# Designing a small binder against ComG

A tryptophan juts from the long helix of competence protein ComG from Exiguobacterium, offering its broad ring to both helices of a 66-residue minibinder. ComG is the target here, though the sequence used may be only one domain of it.

Target: MIVVTWILGASLFWYTDIERSTERLSRDILAIRFEAHLLVAKANCKAKAAVITRPTGTVSCRPLGSGTTEVEIRLVTGERHKEVIYFDE

Starting binder: NFLRRLILQFLMQQFQQRLQERMQKMLESLKKTADEDEQEVVQKAQEKMAKTMEEVMARMDAVAAA

Computed backbone of the complex, before any changes:
């Protein structure tokens, strides 16, 4: 009885721990990809409208005025991120 | 108890293998969609995977030792 309960408890904990860990890892990798595309936007979208298409995703820049630009990143896997960046001039 | 230890050791190995397989699939998917300019992304992802594997294995060992 007690041995079976410990085995089932350990298995449940390991299963859920792996699921939580891989979900967190997936989000961390996603954040790394968004950061990489934000660098592309910073290099290419200084206060101008642009759409940069890459095999990995698209970077869309929409100027808002006063040196600010709204950047939307769409990854090839379907995830989206919007951010407003400031270009120093 | 020997039987408990043997069963837990076997289950640990099965869960470790499943985690390794899931990470390899994630890495392959990332490499398939990454271009040459994103090789730093692949490297950073591999570092996160290694750290995650170490953390999960440490927790699995702690449970098995209890």
């Amino acid at each position: 009885m007690i041995v079976v309960t410990w085995i089932l408890g350990a298995s449940l904990f390991w299963y859920t721990d792996i699921e939580r860990s891989t979900e967190r890892l997936s989000r961390d990798i996603l954040a790394i990809r968004f950061e990489a595309h934000l660098l592309v936007a910073k290099a290419n979208c200084k206060a101008k409208a642009a759409v940069i298409t890459r095999p990995t995703g698209t970077v869309s820049c929409r100027p808002l005025g006063s040196g600010t630009t709204e950047v939307e990143i769409r990854l090839v896997t379907g995830e989206r991120h919007k951010e407003v960046i400031y270009f120093d001039e | 108890n020997f039987l408990r230890r043997l069963i837990l050791q076997f289950l640990m190995q099965q869960f470790q293998q499943r985690l390794q397989e899931r990470m390899q699939k994630m890495l392959e998917s990332l490499k398939k969609t990454a271009d040459e300019d994103e090789q730093e992304v692949v490297q950073k992802a591999q570092e996160k995977m290694a750290k995650t594997m170490e953390e999960v294995m440490a927790r699995m060992d702690a449970v098995a030792a209890a």

Every structure and binding outcome below is a computed prediction, and none has been measured.

The tryptophan is target W14, and binder residues L8, M12, F15, M60 and V63 gather around it. Further along, the binder covers a hydrophobic stripe of target I18, L25, I29 and I32, and the loop joining its helices meets target R33, R54 and T56. Each design is made from the template, meaning the best design so far, and edits always refer to binder residues.

## The long helix and its flanks

Binder V56, in the second helix, only grazes target D17, I18 and S21. What does the extra carbon of V56I do?

Result: Predicted binding is about the same, and the template stays. I56 rests against target S21, and a few contacts appear elsewhere, including a salt bridge from binder K48 to target D28. A small polar serine probably offers little to a larger hydrophobic group.

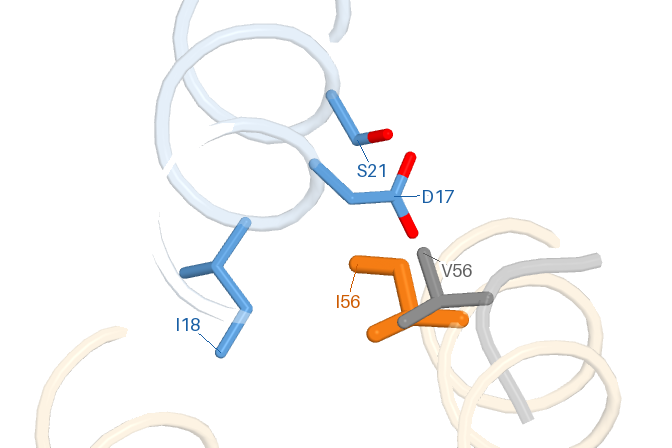
V56I beside target D17, I18 and S21, with the old side chain in gray, the new one in orange and target residues in blue. Only one of the repeated predictions is pictured each time, with dashes for its possible hydrogen bonds; the discussion ignores those that don't recur across predictions.

Binder D37 forms a salt bridge with target R54, binder K48 brushes target L25, D28 and I32, and binder M49 lies against that same L25. How do D37E, K48V and M49D fare together?

Result: The design scores far below the template and is dropped. It cannot be placed reliably on the target, so its contacts are unknown. One suspect is M49D, since burying a carboxylate against leucine is costly.

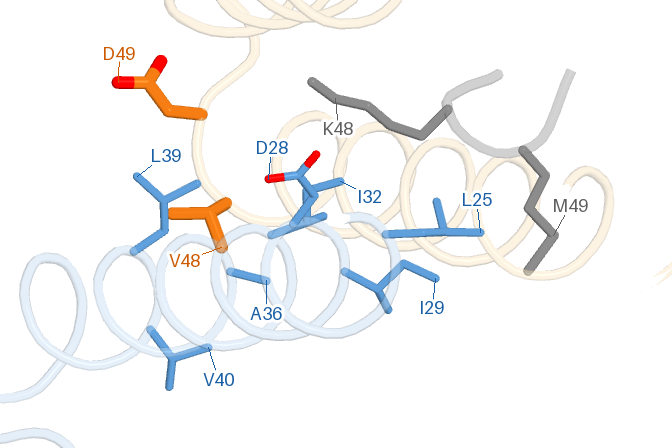
K48V and M49D, laid onto the template's pose, near target L25, D28, I29 and I32.

Binder N1 skims target V3, and binder L19 sits on target I18. Binder R59 lies along target D17, pairing with its charge, and hydrogen-bonds to target S21. What follows from N1V, L19A and R59G?

Result: A large predicted loss follows, with no dependable model of the complex. Glycine removes the arginine's side chain and tends to loosen helices, which may contribute, although the three edits cannot be separated here.

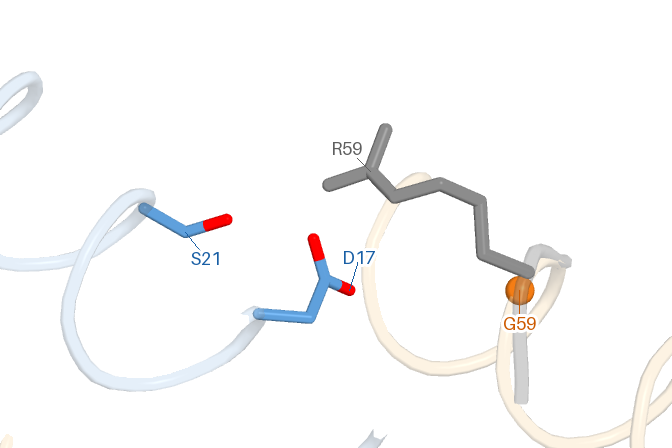
R59G next to target D17 and S21.

Suppose L19A comes with R59F and A66S, where binder A66 just reaches target W6. What happens when the leucine on target I18 shrinks and the arginine on target D17 and S21 becomes aromatic?

Result: This design scores level with the template and is not adopted. A19 still meets target I18, S66 remains marginal, and F59 lies against target F13, W14 and D17. Binder E55 also gains a salt bridge to target R24. These contacts may offset the lost polar ones, and L19A now looks an unlikely sole cause of the previous loss.

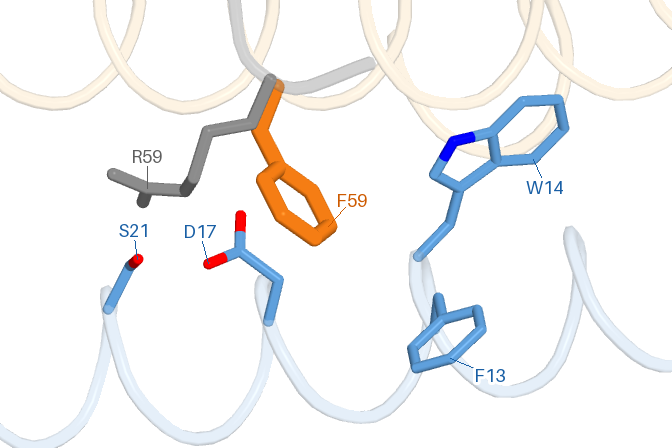
R59F among target F13, W14, D17 and S21.

Binder R22 pairs with target E19 and touches target T22. Binder K48 has only glancing contacts, while binder R59 pairs with target D17. What is the effect of R22F, K48P and R59E?

Result: The edits are predicted to impair binding severely, and no reliable arrangement emerges. Each is a plausible cause: F22 cannot form a salt bridge, proline disrupts helices, and E59 would bring negative charge toward target D17.

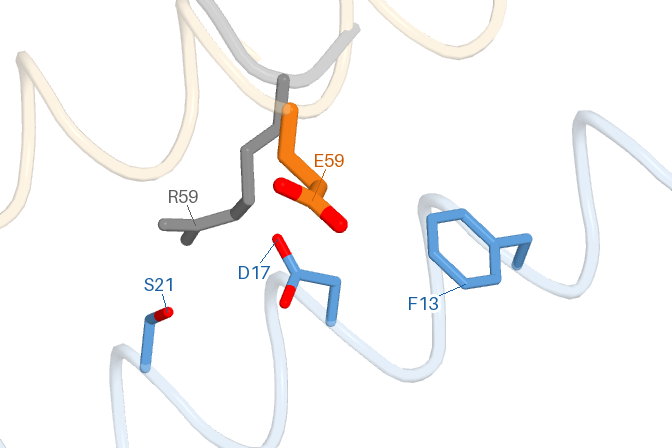
R59E with target F13, D17 and S21.

## The two ends of the interface

In the binder's loop, D37 makes its salt bridge to target R54. What does D37E do alone?

Result: Predicted binding holds steady, and the template keeps D37. The longer glutamate preserves the bridge and also leans on target R54. The earlier loss involving D37E therefore probably stems from its companions, K48V and M49D.

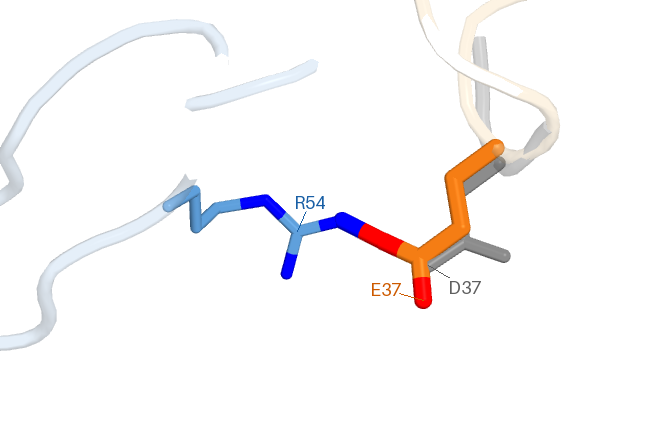
D37E beside target R54.

At the opposite end, the binder's terminal A66 makes faint contact with target W6. Does A66V change the picture?

Result: The design is neither a better nor a poorer predicted binder, so it is set aside. V66 does settle against target W6, but a chain end may be too mobile for that contact to count.

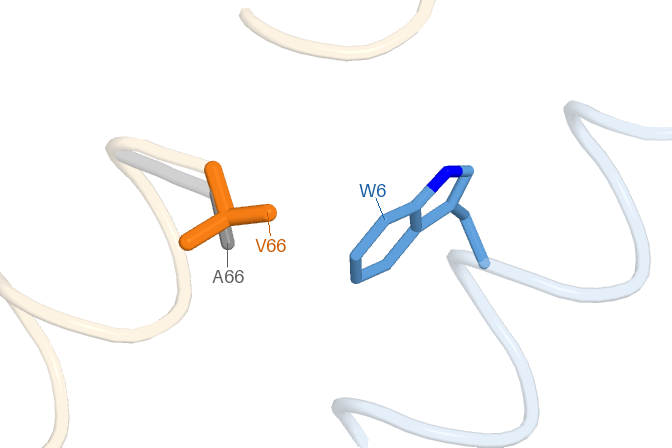
A66V beside target W6.

Binder T33 closes the first helix, touching target V76 and hydrogen-bonding to target R33 through both backbone and side chain. How does T33Q compare?

Result: T33Q is predicted to improve binding, and this design becomes the template. Q33 keeps a hydrogen bond to target R33 and now rests on target T77 in place of V76. The longer side chain may simply fit this target loop better.

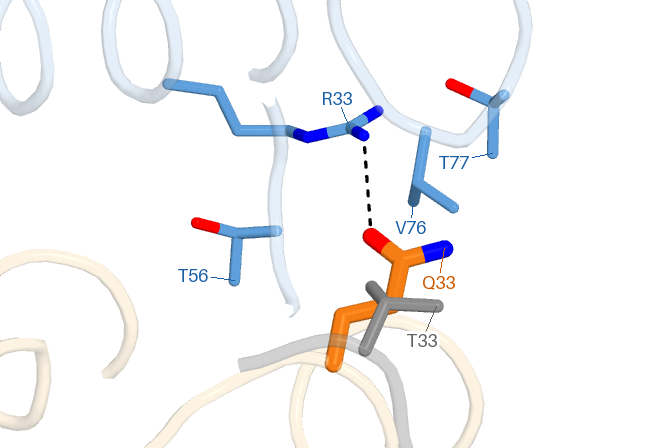
T33Q among target R33, T56, V76 and T77.

## The edges and the aromatic patch

Binder K48 lies at the fringe of target L25, D28 and I32. What happens when K48A trims it?

Result: The prediction scarcely moves, and the template is unchanged. A48 retains only a light touch on target L25. The lysine seems dispensable, which adds suspicion to M49D in the earlier combination, though valine at binder position 48 has not been tested alone.

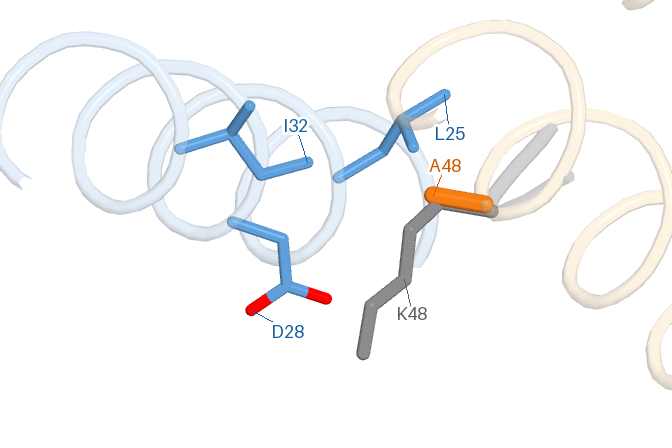
K48A near target L25, D28 and I32.

In the present template, binder R4 makes only slight contact with target W6. How does the hydrophobic edit R4I fare?

Result: This is a much poorer predicted binder, and R4 stays. I4 touches target V3, while binder M26 shifts from target T22 to S26. These small contact changes do not explain so large a loss.

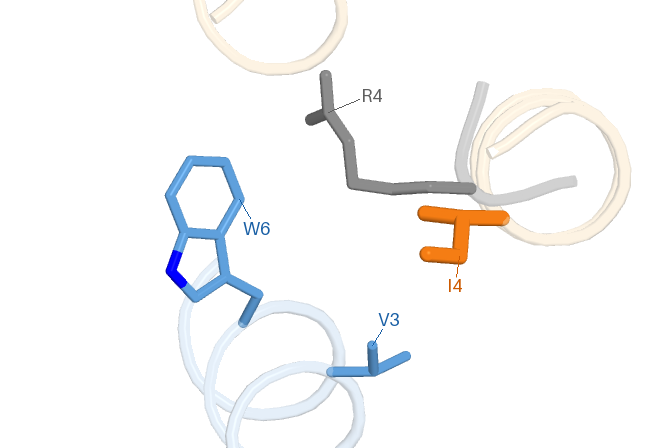
R4I near target V3 and W6.

Binder M12 lies on target W14, binder V63 covers target A10, F13 and W14, and binder Q17 has no lasting contact with the target. What do M12K, Q17K and V63I do together?

Result: The design roughly ties with the template and is not kept. K12 and I63 meet the same target residues as their predecessors, and K17 stays unengaged. Lysine's long carbon chain can probably stand in for methionine against the ring.

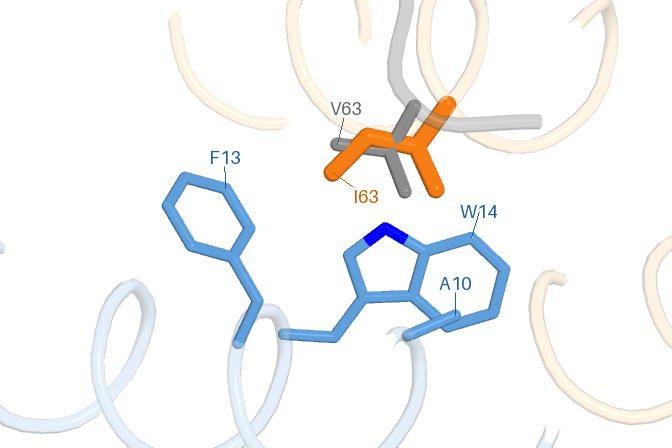
V63I with target A10, F13 and W14.

Binder A66 still hardly reaches target W6. What about A66I, a step larger than valine?

Result: Predicted binding is essentially unaltered, so alanine remains. I66 contacts target W6 just as valine does, suggesting again that extra packing at this tip is worth little.

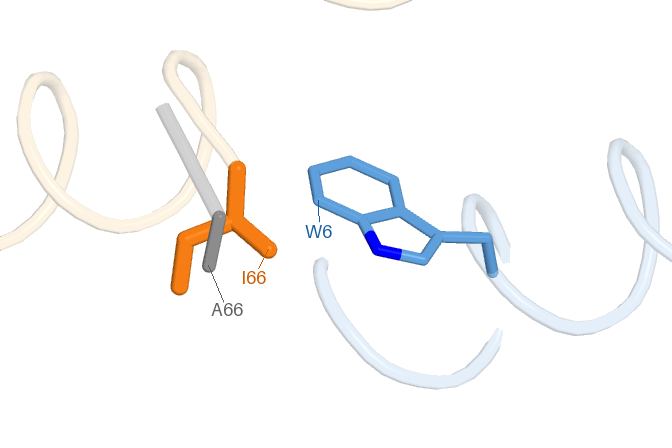
A66I next to target W6.

Binder L8 contacts target W6, I7 and W14, and binder F15 nestles among target S11, W14, Y15 and I18. Binder R22 pairs with target E19. Where do L8Y, F15I and R22D leave the design?

Result: It scores below the template and is discarded. Y8 only brushes the target, I15 loses target S11 while keeping its other neighbors, and D22 makes no salt bridge. Binder L11 picks up target W14. Looser packing and an acid near target E19 could both contribute, but neither is isolated.

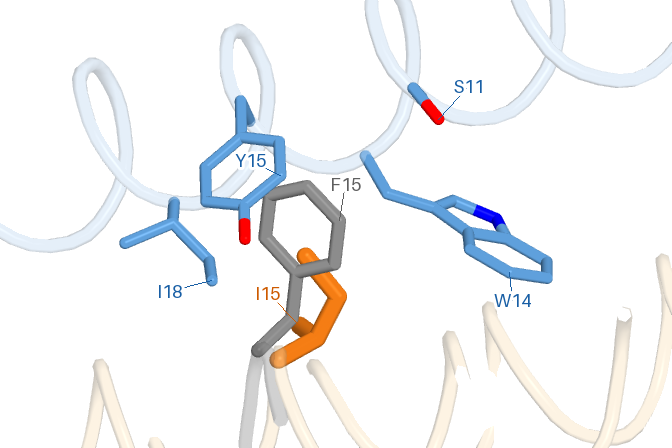
F15I among target S11, W14, Y15 and I18.

## The binder's loop and second helix

Binder Q33 hydrogen-bonds to target R33 and touches target T77. Binder K44 lies on target I32, and binder A64 grazes target W6 and W14. What comes of Q33L, K44R and A64I?

Result: The combination brings a predicted gain, and all three edits enter the template. L33 gives up the hydrogen bond but stays on target T77. R44 keeps target I32 and adds a salt bridge to target E35, while I64 presses against target W14. Binder M60 also gains target I18. Any of these changes may help, so no single edit earns the credit.

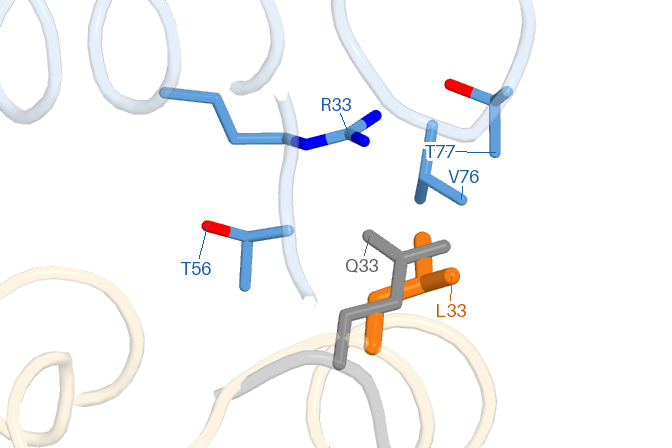
Q33L among target R33, T56, V76 and T77.

Binder D35 now sits loosely by target R54, P55 and T56. What does D35P do in this loop?

Result: There is no clear predicted gain or loss, and D35 is retained. P35 rests on target T56. Loops often accommodate proline more easily than helices do, and the aspartate apparently has little to lose here.

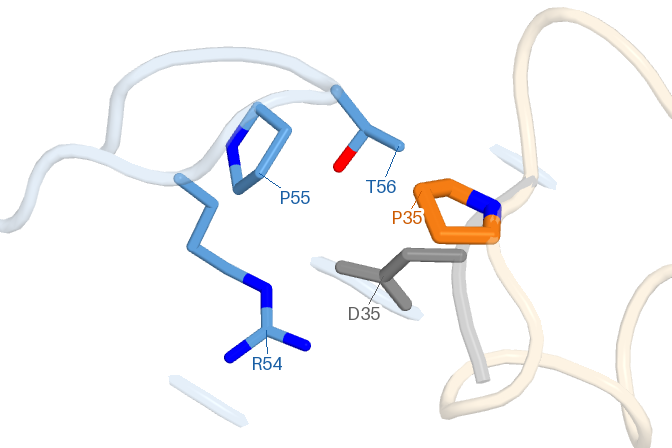
D35P near target R54, P55 and T56.

Next door, binder A34 is only lightly in touch with target T56. Does A34T make a difference?

Result: The design scores on a par with the template, which stands. T34 remains marginal, and binder E38 loses its hydrogen bond and packing with target T56, suggesting that those contacts are not decisive.

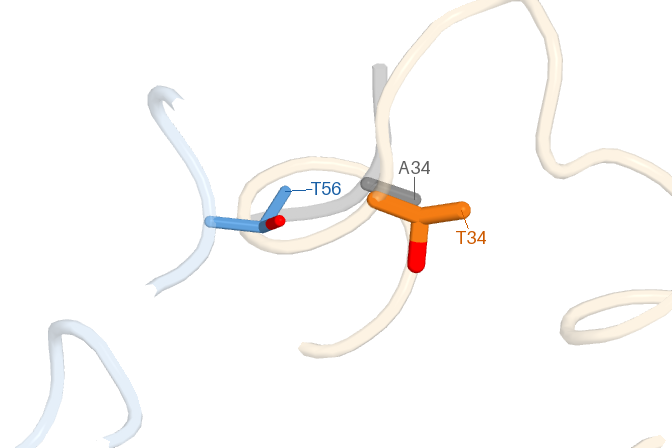
A34T beside target T56.

Binder V63 lies against target F13 and W14. How does the polar edit V63Q fare beside these rings?

Result: Predicted binding is much the same, and V63 stays. Q63 hydrogen-bonds to target W14, perhaps making up for lost packing. Contacts along the first helix also shift, with binder L8 trading target I7 and W14 for W6.

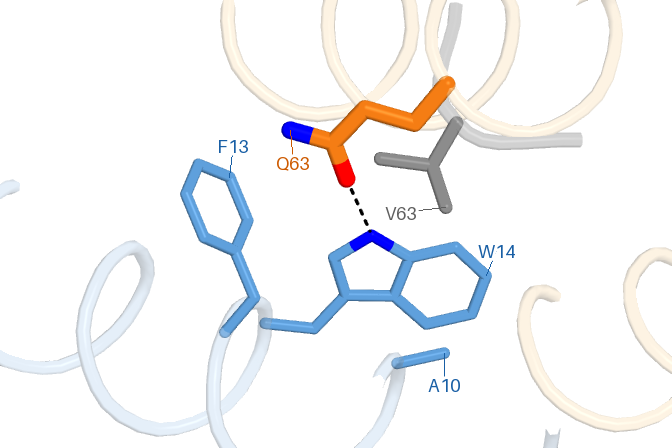
V63Q with target A10, F13 and W14.

## The whole interface

The best design overall is the one produced by Q33L, K44R and A64I. Relative to the starting sequence it carries T33L, K44R and A64I, and it is a far better predicted binder.

Final binder: NFLRRLILQFLMQQFQQRLQERMQKMLESLKKLADEDEQEVVQRAQEKMAKTMEEVMARMDAVIAA

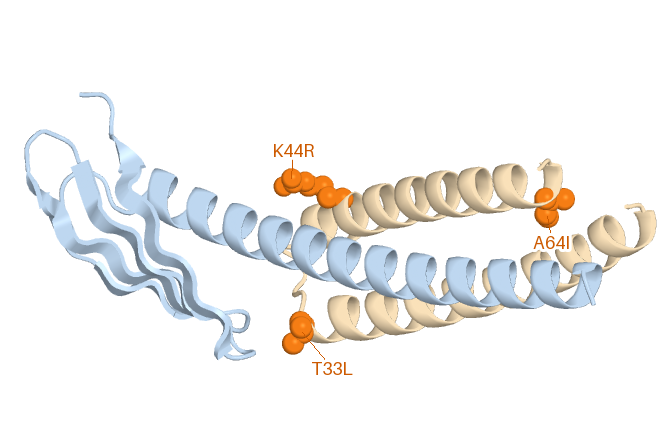
The whole final complex, with the target in pale blue, the binder in pale orange and side chains that differ from the start as orange spheres.

The predictions favor a binder that covers the target's long helix with hydrophobic side chains. Binder L8, M12, F15, M60, V63 and I64 surround target W14, while binder L19, M23, M26, L30, V41, A45 and M49 follow the stripe from target I18 to I32. Several of these are never edited, so their importance is inferred from modelled contacts. Binder positions 12 and 63 allow some latitude, accepting lysine and glutamine respectively.

At binder position 33, the predictions favor a side chain that reaches target T77. Glutamine gives the only gain traced to a single edit, and leucine keeps that contact in the best design. Along the flanks, the favored design matches charges, pairing binder R22, R44, R59 and E55 with target E19, E35, D17 and R24 respectively. Phenylalanine also appears workable at binder position 59, where it reaches the aromatic patch.

The edits tried singly at binder positions 34, 35, 37, 48, 56 and 66 leave predicted binding about level, even when they add contacts. The clearest edit to avoid is R4I, which causes a large predicted loss by itself. With less certainty, because these edits come in groups, the predictions also argue against an acid facing target L25, D17 or E19, glycine or proline within the second helix, and reshaping binder L8 and F15 where they meet the tryptophan.